A minibinder against a Vibrio TIGR02444 family protein

The binder covered a largely helical surface of a TIGR02444 family protein from Vibrio. Leucines, valines and a tryptophan gave this surface a hydrophobic middle, bordered by charged side chains and by loops from both ends of the chain. The binder, a miniprotein of 65 residues, lay against it with its first and third helices. Every structure and every effect on binding described here came from computation, not experiment.

Target sequence: MQNNYHGNVNLLLLLRWLDEQQVIFQEQDWHLVQGCLGRSETLLHSYRELRRHLKAQVNDALYREALQFELQLEKQQQSDLVDCVNSLKLVKNDGEPLTLRYCRQLGGEHLQQAFSIPVPNIQYP

Starting binder sequence: NLYDQFFSFIRSAPYLLYAIALAILEANGDDDREDELEAYFQEYLENSDDEEDFYAFVVDVFSDQ

This is the structural model for those sequences.
């Protein structure tokens, strides 16, 4: 059953960032990276459920305020992930991209083509 | 610093998020949400101040599995 995909957008973006630099963290460090999502993901999941329930109950202005707060929480999780990876030993990746491994972990092998697309106009300043 | 480089990458990656969200919706046969995704993506490309709408929609697509 391939429909068990439950992906974290912020982790995906981090993993793609590492793939663009052709680096990887060691296998034993996956649990550390997943743990860095830990408590913030529990809270974010709960907030997203609340925001989805609010959509039909509040006007657009208030709903947009709820979305703006959610984005702040997402950006904090992005920052937490950068802190987490900054503490790891990164080595050259000679094998499978992290994003494809993540895709497979989520049961989304049929989605691999989308995970591999070039990001148009990636700017490395 | 590393944070500035990552956040710059994130601003350059909306096509990646769009492509993966679309692939998920196509695999599920969810034509109505495919149309919504396209609309949110086009609004974001035209006005980056609509980032929160696009991001939340993509997050919902990723987590609804």
């Amino acid at each position: 059953m391939q429909n068990n995909y439950h992906g974290n957008v912020n982790l995906l973006l981090l993993l793609r960032w590492l793939d663009e630099q052709q680096v990887i963290f060691q296998e034993q460090d996956w649990h550390l990276v997943q743990g860095c999502l830990g408590r913030s993901e529990t809270l974010l999941h709960s907030y997203r459920e609340l925001r989805r329930h609010l959509k039909a109950q509040v006007n657009d202005a208030l709903y947009r305020e709820a979305l703006q707060f959610e984005l702040q929480l997402e950006k904090q999780q992005q920052s937490d992930l950068v802190d987490c990876v900054n503490s790891l030993k990164l080595v050259k990746n000679d094998g499978e991209p992290l994003t494809l491994r993540y895709c497979r972990q989520l049961g989304g092998e049929h989605l691999q083509q989308a995970f591999s697309i070039p990001v148009p106009n990636i700017q490395y300043p | 610093n590393l944070y500035d480089q990552f956040f710059s990458f994130i601003r350059s990656a909306p096509y990646l998020l769009y492509a993966i969200a679309l692939a998920i919706l196509e695999a599920n046969g969810d034509d109505d949400r495919e149309d919504e995704l396209e609309a949110y993506f086009q609004e974001y490309l035209e006005n980056s101040d609509d980032e929160e709408d696009f991001y939340a929609f993509v997050v919902d697509v990723f987590s609804d599995q």

Each variant was made from the best design so far and compared with it, beginning with the starting sequence.

The first substitution was Phe6→Glu, in the binder's first helix, where the ring had packed against target Leu13, Leu14, Trp17, Gln78 and Val82. Our calculations indicated that it strongly disfavored complex formation. The glutamate found no steady partner, the binder shifted, and its Leu2 and Tyr3 lost contact with target Val82. A carboxylate is costly to remove from water, and this mostly nonpolar site probably offered little in return.

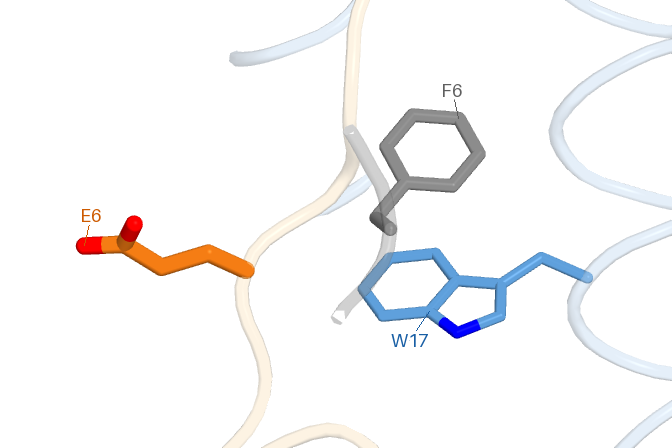
Phe6→Glu near target Trp17, with the old binder laid onto the new pose, the old side chain in gray, the new one in orange and target residues in blue. Each close-up shows one of several predicted models, with close polar atoms joined by dashes; some don't hold up in repeat predictions, and the text doesn't count them.

Leu16→Phe enlarged a first-helix side chain that had rested on target Arg16 and Val119. With it, the binder was predicted to bind about as before, and the leucine stayed. The ring kept both partners and also reached target Leu12, Phe115 and Ile117. The site apparently had room for a larger hydrophobic group without rewarding it.

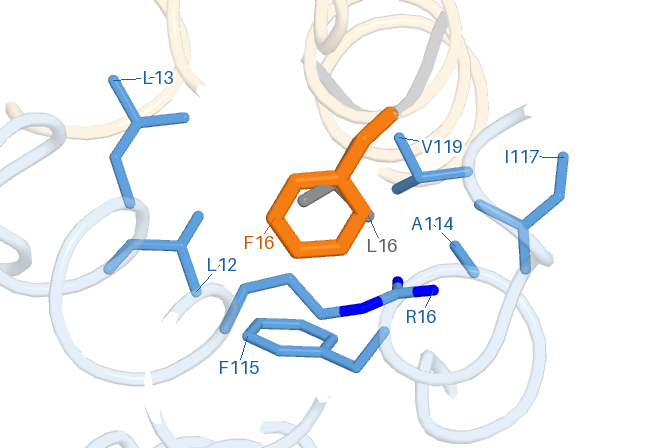
Leu16→Phe among target Leu12, Leu13, Arg16, Phe115, Ile117 and Val119.

Leu16→Phe + Ser63→Glu paired that substitution with one near the end of the third helix, where the serine had a backbone hydrogen bond to target His6. The variant was expected to roughly match the best design so far, and was not adopted. The ring now touched only target Leu12 and Arg16. The glutamate formed salt bridges with target Arg48 and Arg52 but sat near the like charge of target Glu41, so attraction and repulsion may have offset each other. The backbone bond to His6 passed to binder Phe62.

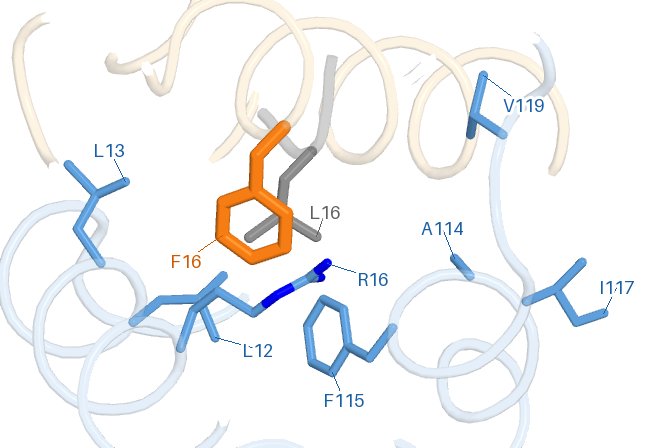
Leu16→Phe with target Leu12, Leu13, Arg16, Phe115, Ile117 and Val119.

Ala27→Val added bulk to a first-helix residue that had only grazed target His110. The calculations showed complex formation to be heavily disfavored. Valine packed against His110, but contacts disappeared along the helix, including that of binder Leu17 with target Val9. The branched side chain, which suits a helix less well than alanine, may have disturbed how the helix lay.

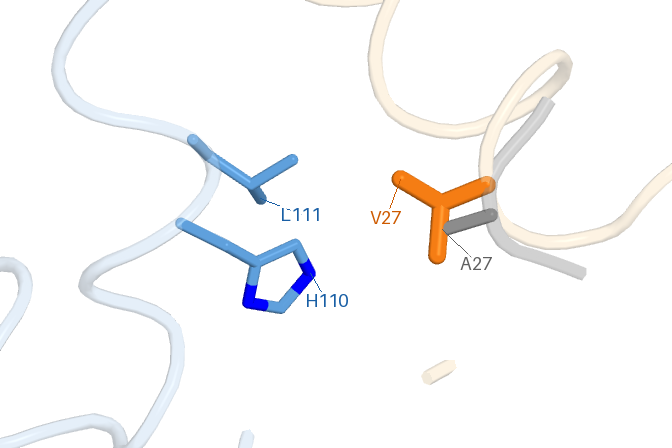
Ala27→Val beside target His110 and Leu111.

Ser63→Phe put an aromatic ring on the binder residue whose backbone had bonded to target His6. With this change, the binder was predicted to bind less avidly. The ring lay against target His45, Glu49 and Arg52, the His6 bond was lost, and distant first-helix contacts loosened. Such polar surroundings probably gave a hydrophobic ring little to gain.

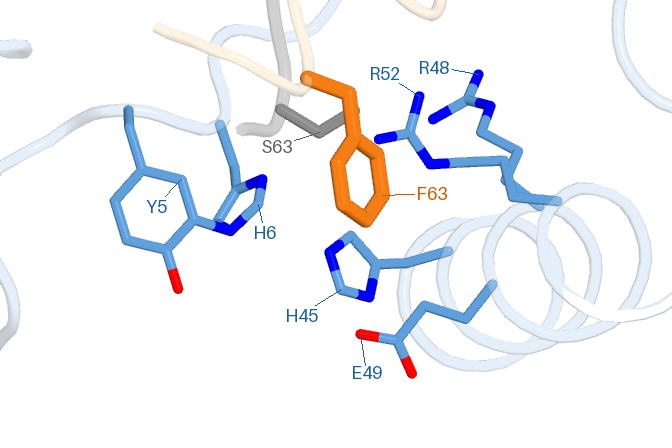
Ser63→Phe near target His6, His45, Arg48, Glu49 and Arg52.

Phe9→Val shortened a first-helix residue that had spanned target Leu13, Arg16 and Trp17. The best design so far was expected to remain much the better binder. Valine reached only Trp17, and binder Tyr3 lost its hydrogen bond to target Asp83. The broad ring seemed necessary to cover leucine, arginine and tryptophan together.

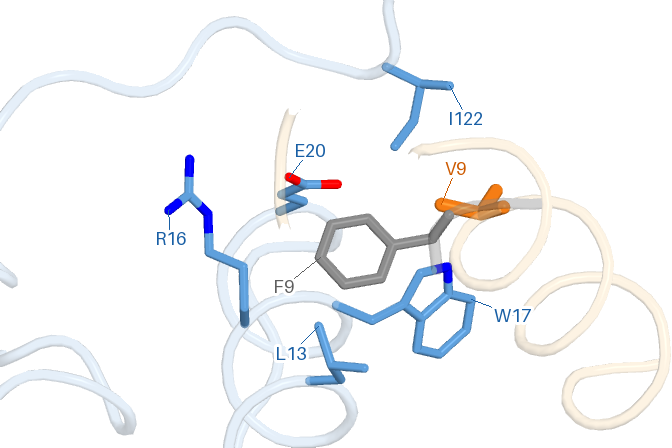
Phe9→Val with target Leu13, Arg16, Trp17 and Glu20.

Ala13→Ile came one helical turn further along the binder, where the methyl group had made slight contact with target Leu13 and Val119. Our calculations indicated a large setback to complex formation. Isoleucine packed on both, but binder Phe9 lost target Leu13 and binder Leu16 lost target Val119. The added bulk probably crowded these neighbors away from their partners.

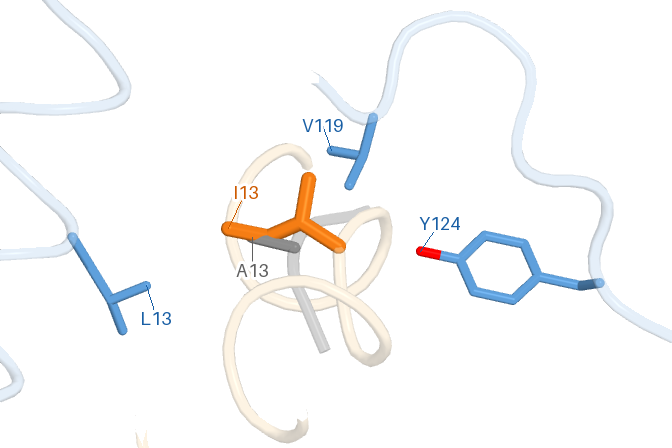
Ala13→Ile near target Leu13, Val119 and Tyr124.

Ile24→Met + Ala56→Leu altered both contacting helices. The isoleucine had packed on target Tyr5 and Leu111, while the alanine had skimmed target Arg51, Leu67 and Glu70. With the pair, weaker binding was predicted. Methionine kept only Leu111, and the new leucine met target Leu67, Glu70 and Leu71. Binder Leu17 and Ile20 lost target Val9 and Leu12, respectively, suggesting that central packing suffered, though neither substitution could be singled out.

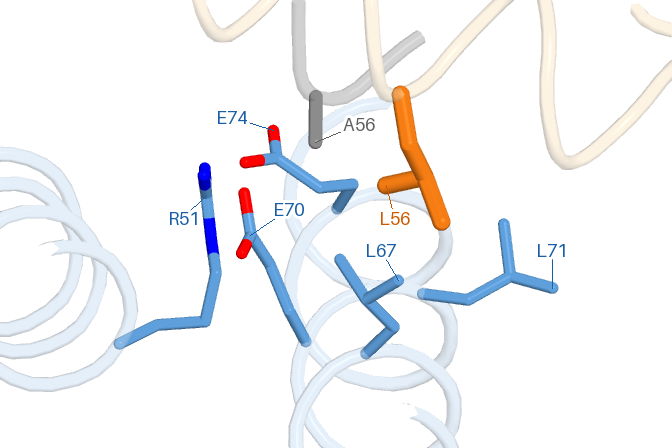
Ala56→Leu with target Arg51, Leu67, Glu70, Leu71 and Glu74.

Ser12→Leu + Ser63→Gln replaced one binder serine lying loosely by target Val119, Pro120 and Asn121, and another bonded through its backbone to target His6. The best design so far was expected to outperform this variant. Leucine merely brushed target Val119 and Ile122, while glutamine gave up His6 for packing on target Arg48. The leucine may have remained too exposed to help, but the separate effects were unknown.

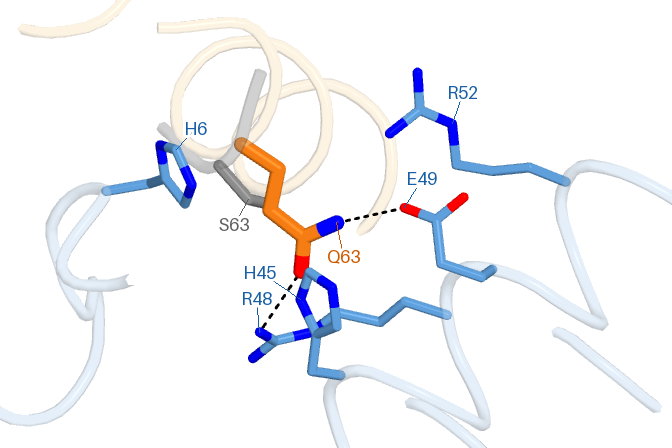
Ser63→Gln near target His6, His45, Arg48, Glu49 and Arg52.

Phe7→Gly + Glu51→Ala trimmed a first-helix ring that had lain on target Gln78 and Ser79, and a third-helix glutamate that had packed on target Leu71 and paired with target Lys75. By our calculations, the pair disfavored complex formation. Neither new residue held a steady contact. The lost packing, the lost salt bridge or glycine's flexibility could each have contributed.

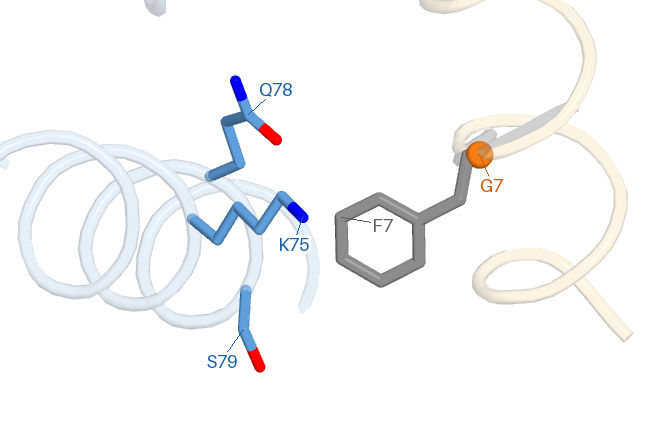
Phe7→Gly beside target Lys75, Gln78 and Ser79.

Ala19→Val + Ala23→Asp changed successive turns of the first helix, which had packed on target Ile117 and lightly touched target Leu111 and Ala114, respectively. With both, the binder was predicted to bind far less avidly. Valine kept Ile117 and aspartate pressed on Ala114, while binder Phe9 lost target Leu13 and Arg16. Extra bulk or a charge against nonpolar surface could have been responsible.

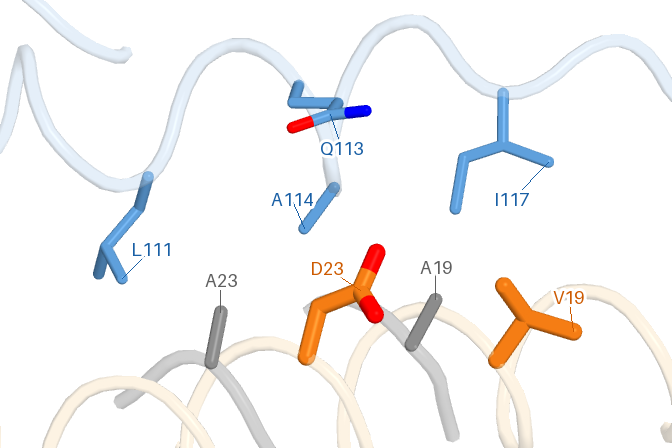
Ala19→Val + Ala23→Asp with target Leu111, Gln113, Ala114 and Ile117.

Leu17→Tyr + Glu51→Tyr replaced a first-helix leucine seated on target Val9 and Leu13, along with the glutamate beside target Leu71 and Lys75. The best design so far was expected to bind much better, although the variant could not be placed on the target with confidence. Its contacts therefore could not be read. Tyrosine may have been too large and polar for the leucine's site, but that was conjecture.

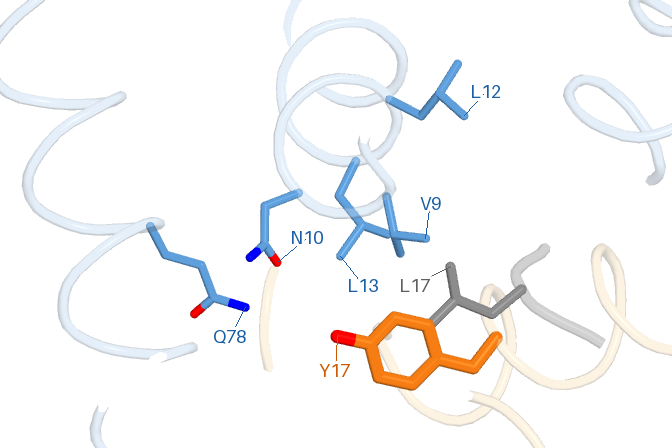
Leu17→Tyr near target Val9, Asn10, Leu12, Leu13 and Gln78.

Leu16→Val shortened the binder side chain resting on target Arg16 and Val119. Our calculations indicated that it disfavored complex formation. Valine kept those partners and added target Leu13, but the binder shifted and its Phe6 lost Leu13. Since phenylalanine had been tolerated, this position probably needed more reach than valine had, or a residue better suited to a helix.

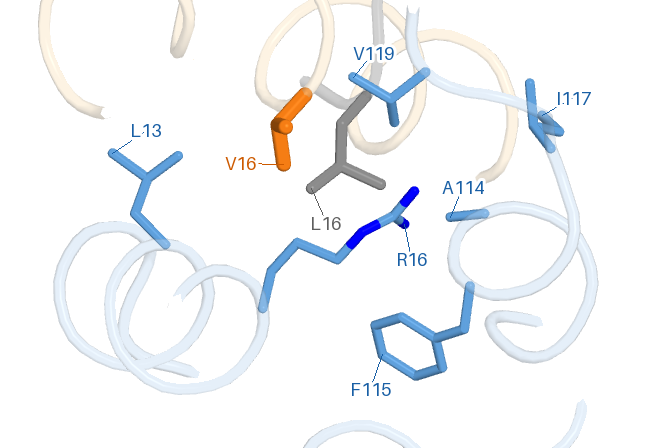
Leu16→Val among target Leu13, Arg16, Phe115, Ile117 and Val119.

Tyr15→Arg placed a positive charge on the first helix where the ring had leaned on target Pro120. With arginine there, the binder was predicted to bind less tightly. It still packed on Pro120 but formed no salt bridge, and binder Ile24 and Phe62 lost target Tyr5. These changes offered no clear explanation.

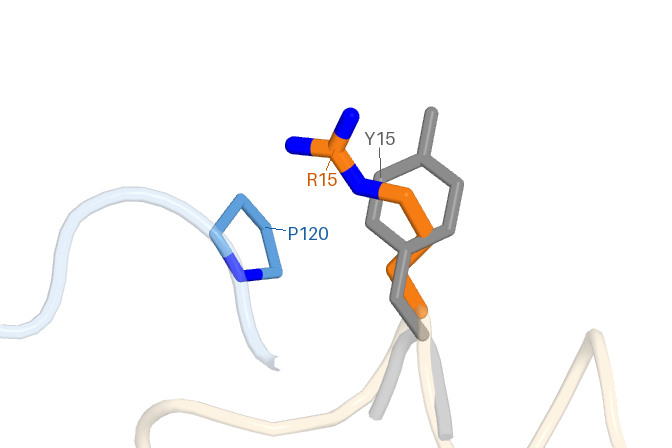
Tyr15→Arg beside target Pro120.

Tyr15→Gly removed the side chain that had leaned on target Pro120 altogether. This variant was expected to outperform the best design so far, and took its place. Glycine made no steady target contact, so new packing did not explain the gain. Together with the arginine result, this suggested that a long side chain beside that loop was more burden than help.

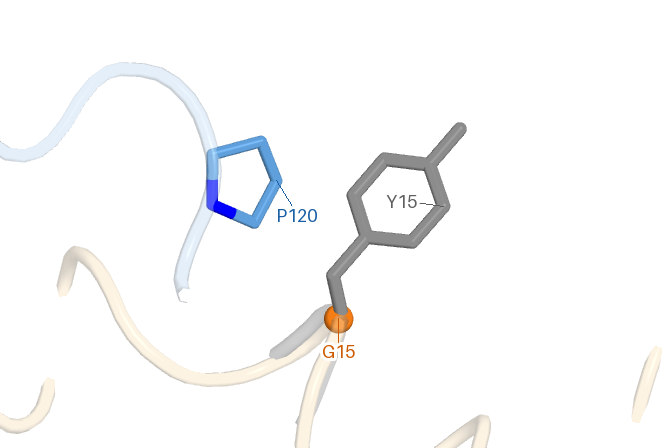
Tyr15→Gly beside target Pro120.

Tyr3→His + Asp4→Arg was made on the design carrying Gly15. At the start of the first helix, the tyrosine had packed on target Ser79, Val82 and Asp83 and hydrogen-bonded to Asp83, while the aspartate had no steady partner. Our calculations indicated that the pair favored complex formation, and both were carried forward. Histidine hydrogen-bonded to Ser79 as well as Asp83 and still packed on Val82, which plausibly suited this partly polar patch. Arginine made no steady contact, but the charge reversal could have mattered, so the credit could not be divided.

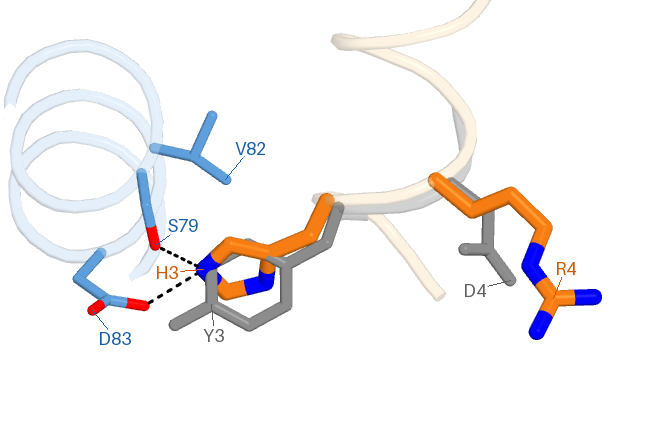
Tyr3→His + Asp4→Arg near target Ser79, Val82 and Asp83.

Phe9→Leu + Val59→Ala reduced the binder ring that now covered target Leu13, Arg16, Trp17 and Val119, and a third-helix valine touching target Val9 and Arg48. With the pair, much weaker binding was predicted. Leucine kept only Trp17, and alanine only Arg48. The leucine's retreat resembled that of valine at the same position, again suggesting a need for the ring, although losing target Val9 may also have hurt.

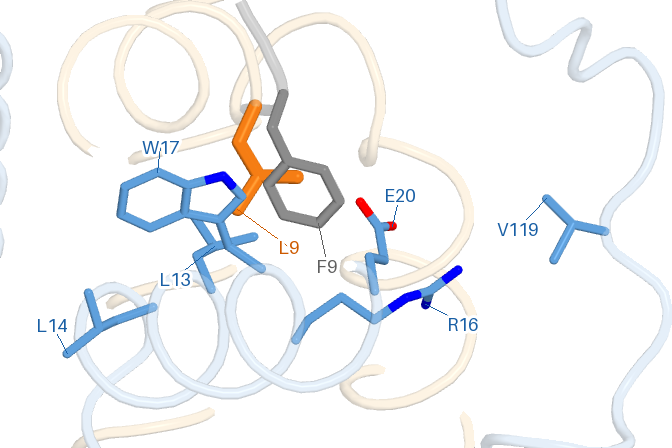
Phe9→Leu with target Leu13, Arg16, Trp17, Glu20 and Val119.

Ala19→Asn + Ser63→Glu changed the binder alanine on target Ile117 and the serine bonded to target His6. The best design so far was expected to remain the better binder. Asparagine lost Ile117 and only skirted nearby residues. Glutamate bridged to target Arg48 and Arg52 and hydrogen-bonded to target His45, but lay near target Glu41 and Glu49. Because Ser63→Glu had earlier been part of a neutral variant, the polar asparagine was the likelier cause, though the backgrounds differed.

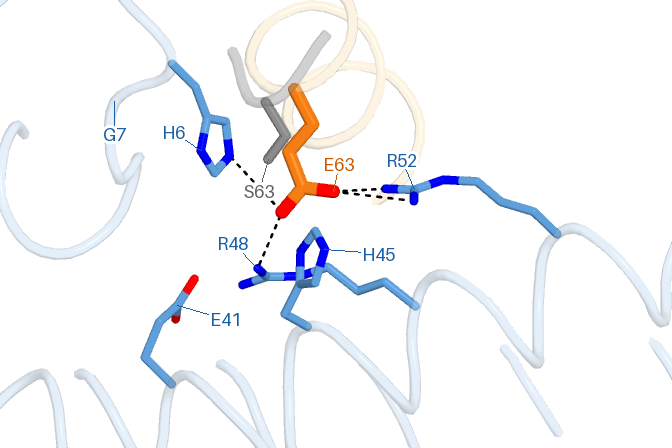
Ser63→Glu near target His6, Glu41, His45, Arg48 and Arg52.

The best design overall carried Tyr3→His + Asp4→Arg + Tyr15→Gly. It was predicted to bind better than the starting design, and its interface was modelled with confidence.

Final binder sequence: NLHRQFFSFIRSAPGLLYAIALAILEANGDDDREDELEAYFQEYLENSDDEEDFYAFVVDVFSDQ

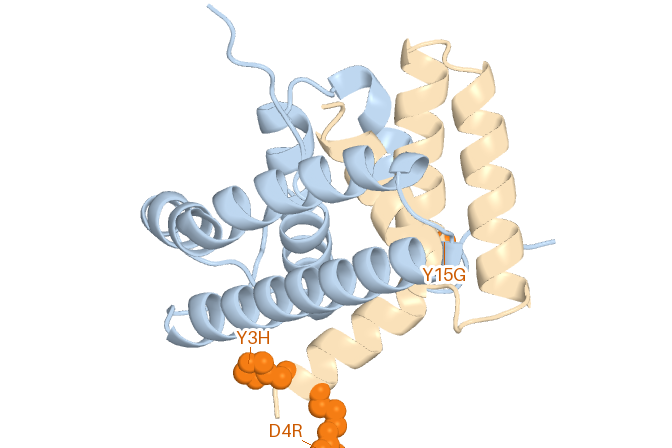
The whole final complex, with the target in pale blue, the binder in pale orange and side chains that differ from the start as orange spheres.

Taken together, the predictions favored a hydrophobic first helix fitted closely to the surface around target Leu13 and Trp17. The clearest support was for the phenylalanines at binder positions 6 and 9, with leucine or phenylalanine at 16. Binder Phe7, Ile10, Leu17 and Ile20 extended this face, but were changed only in pairs or not at all. On the third helix, binder Tyr55, Val59 and Phe62 gathered around target Val9, Tyr55 hydrogen-bonded to target Asn10 and Gln78, and binder Asp53 and Asp60 paired with target arginines. The case for keeping these rested mainly on their modelled contacts.

At the margins, the predictions favored alanine at binder positions 13 and 27, and less certainly at 19, 23 and 56. They preferred glycine at 15, and histidine at 3, facing target Ser79 and Asp83, together with arginine at 4. No variant that replaced binder Ser63 came out ahead. The changes to avoid were a charge in the hydrophobic middle, smaller side chains in place of the central rings, and branched bulk where an alanine already lay near the target, since new local contacts repeatedly came with losses elsewhere.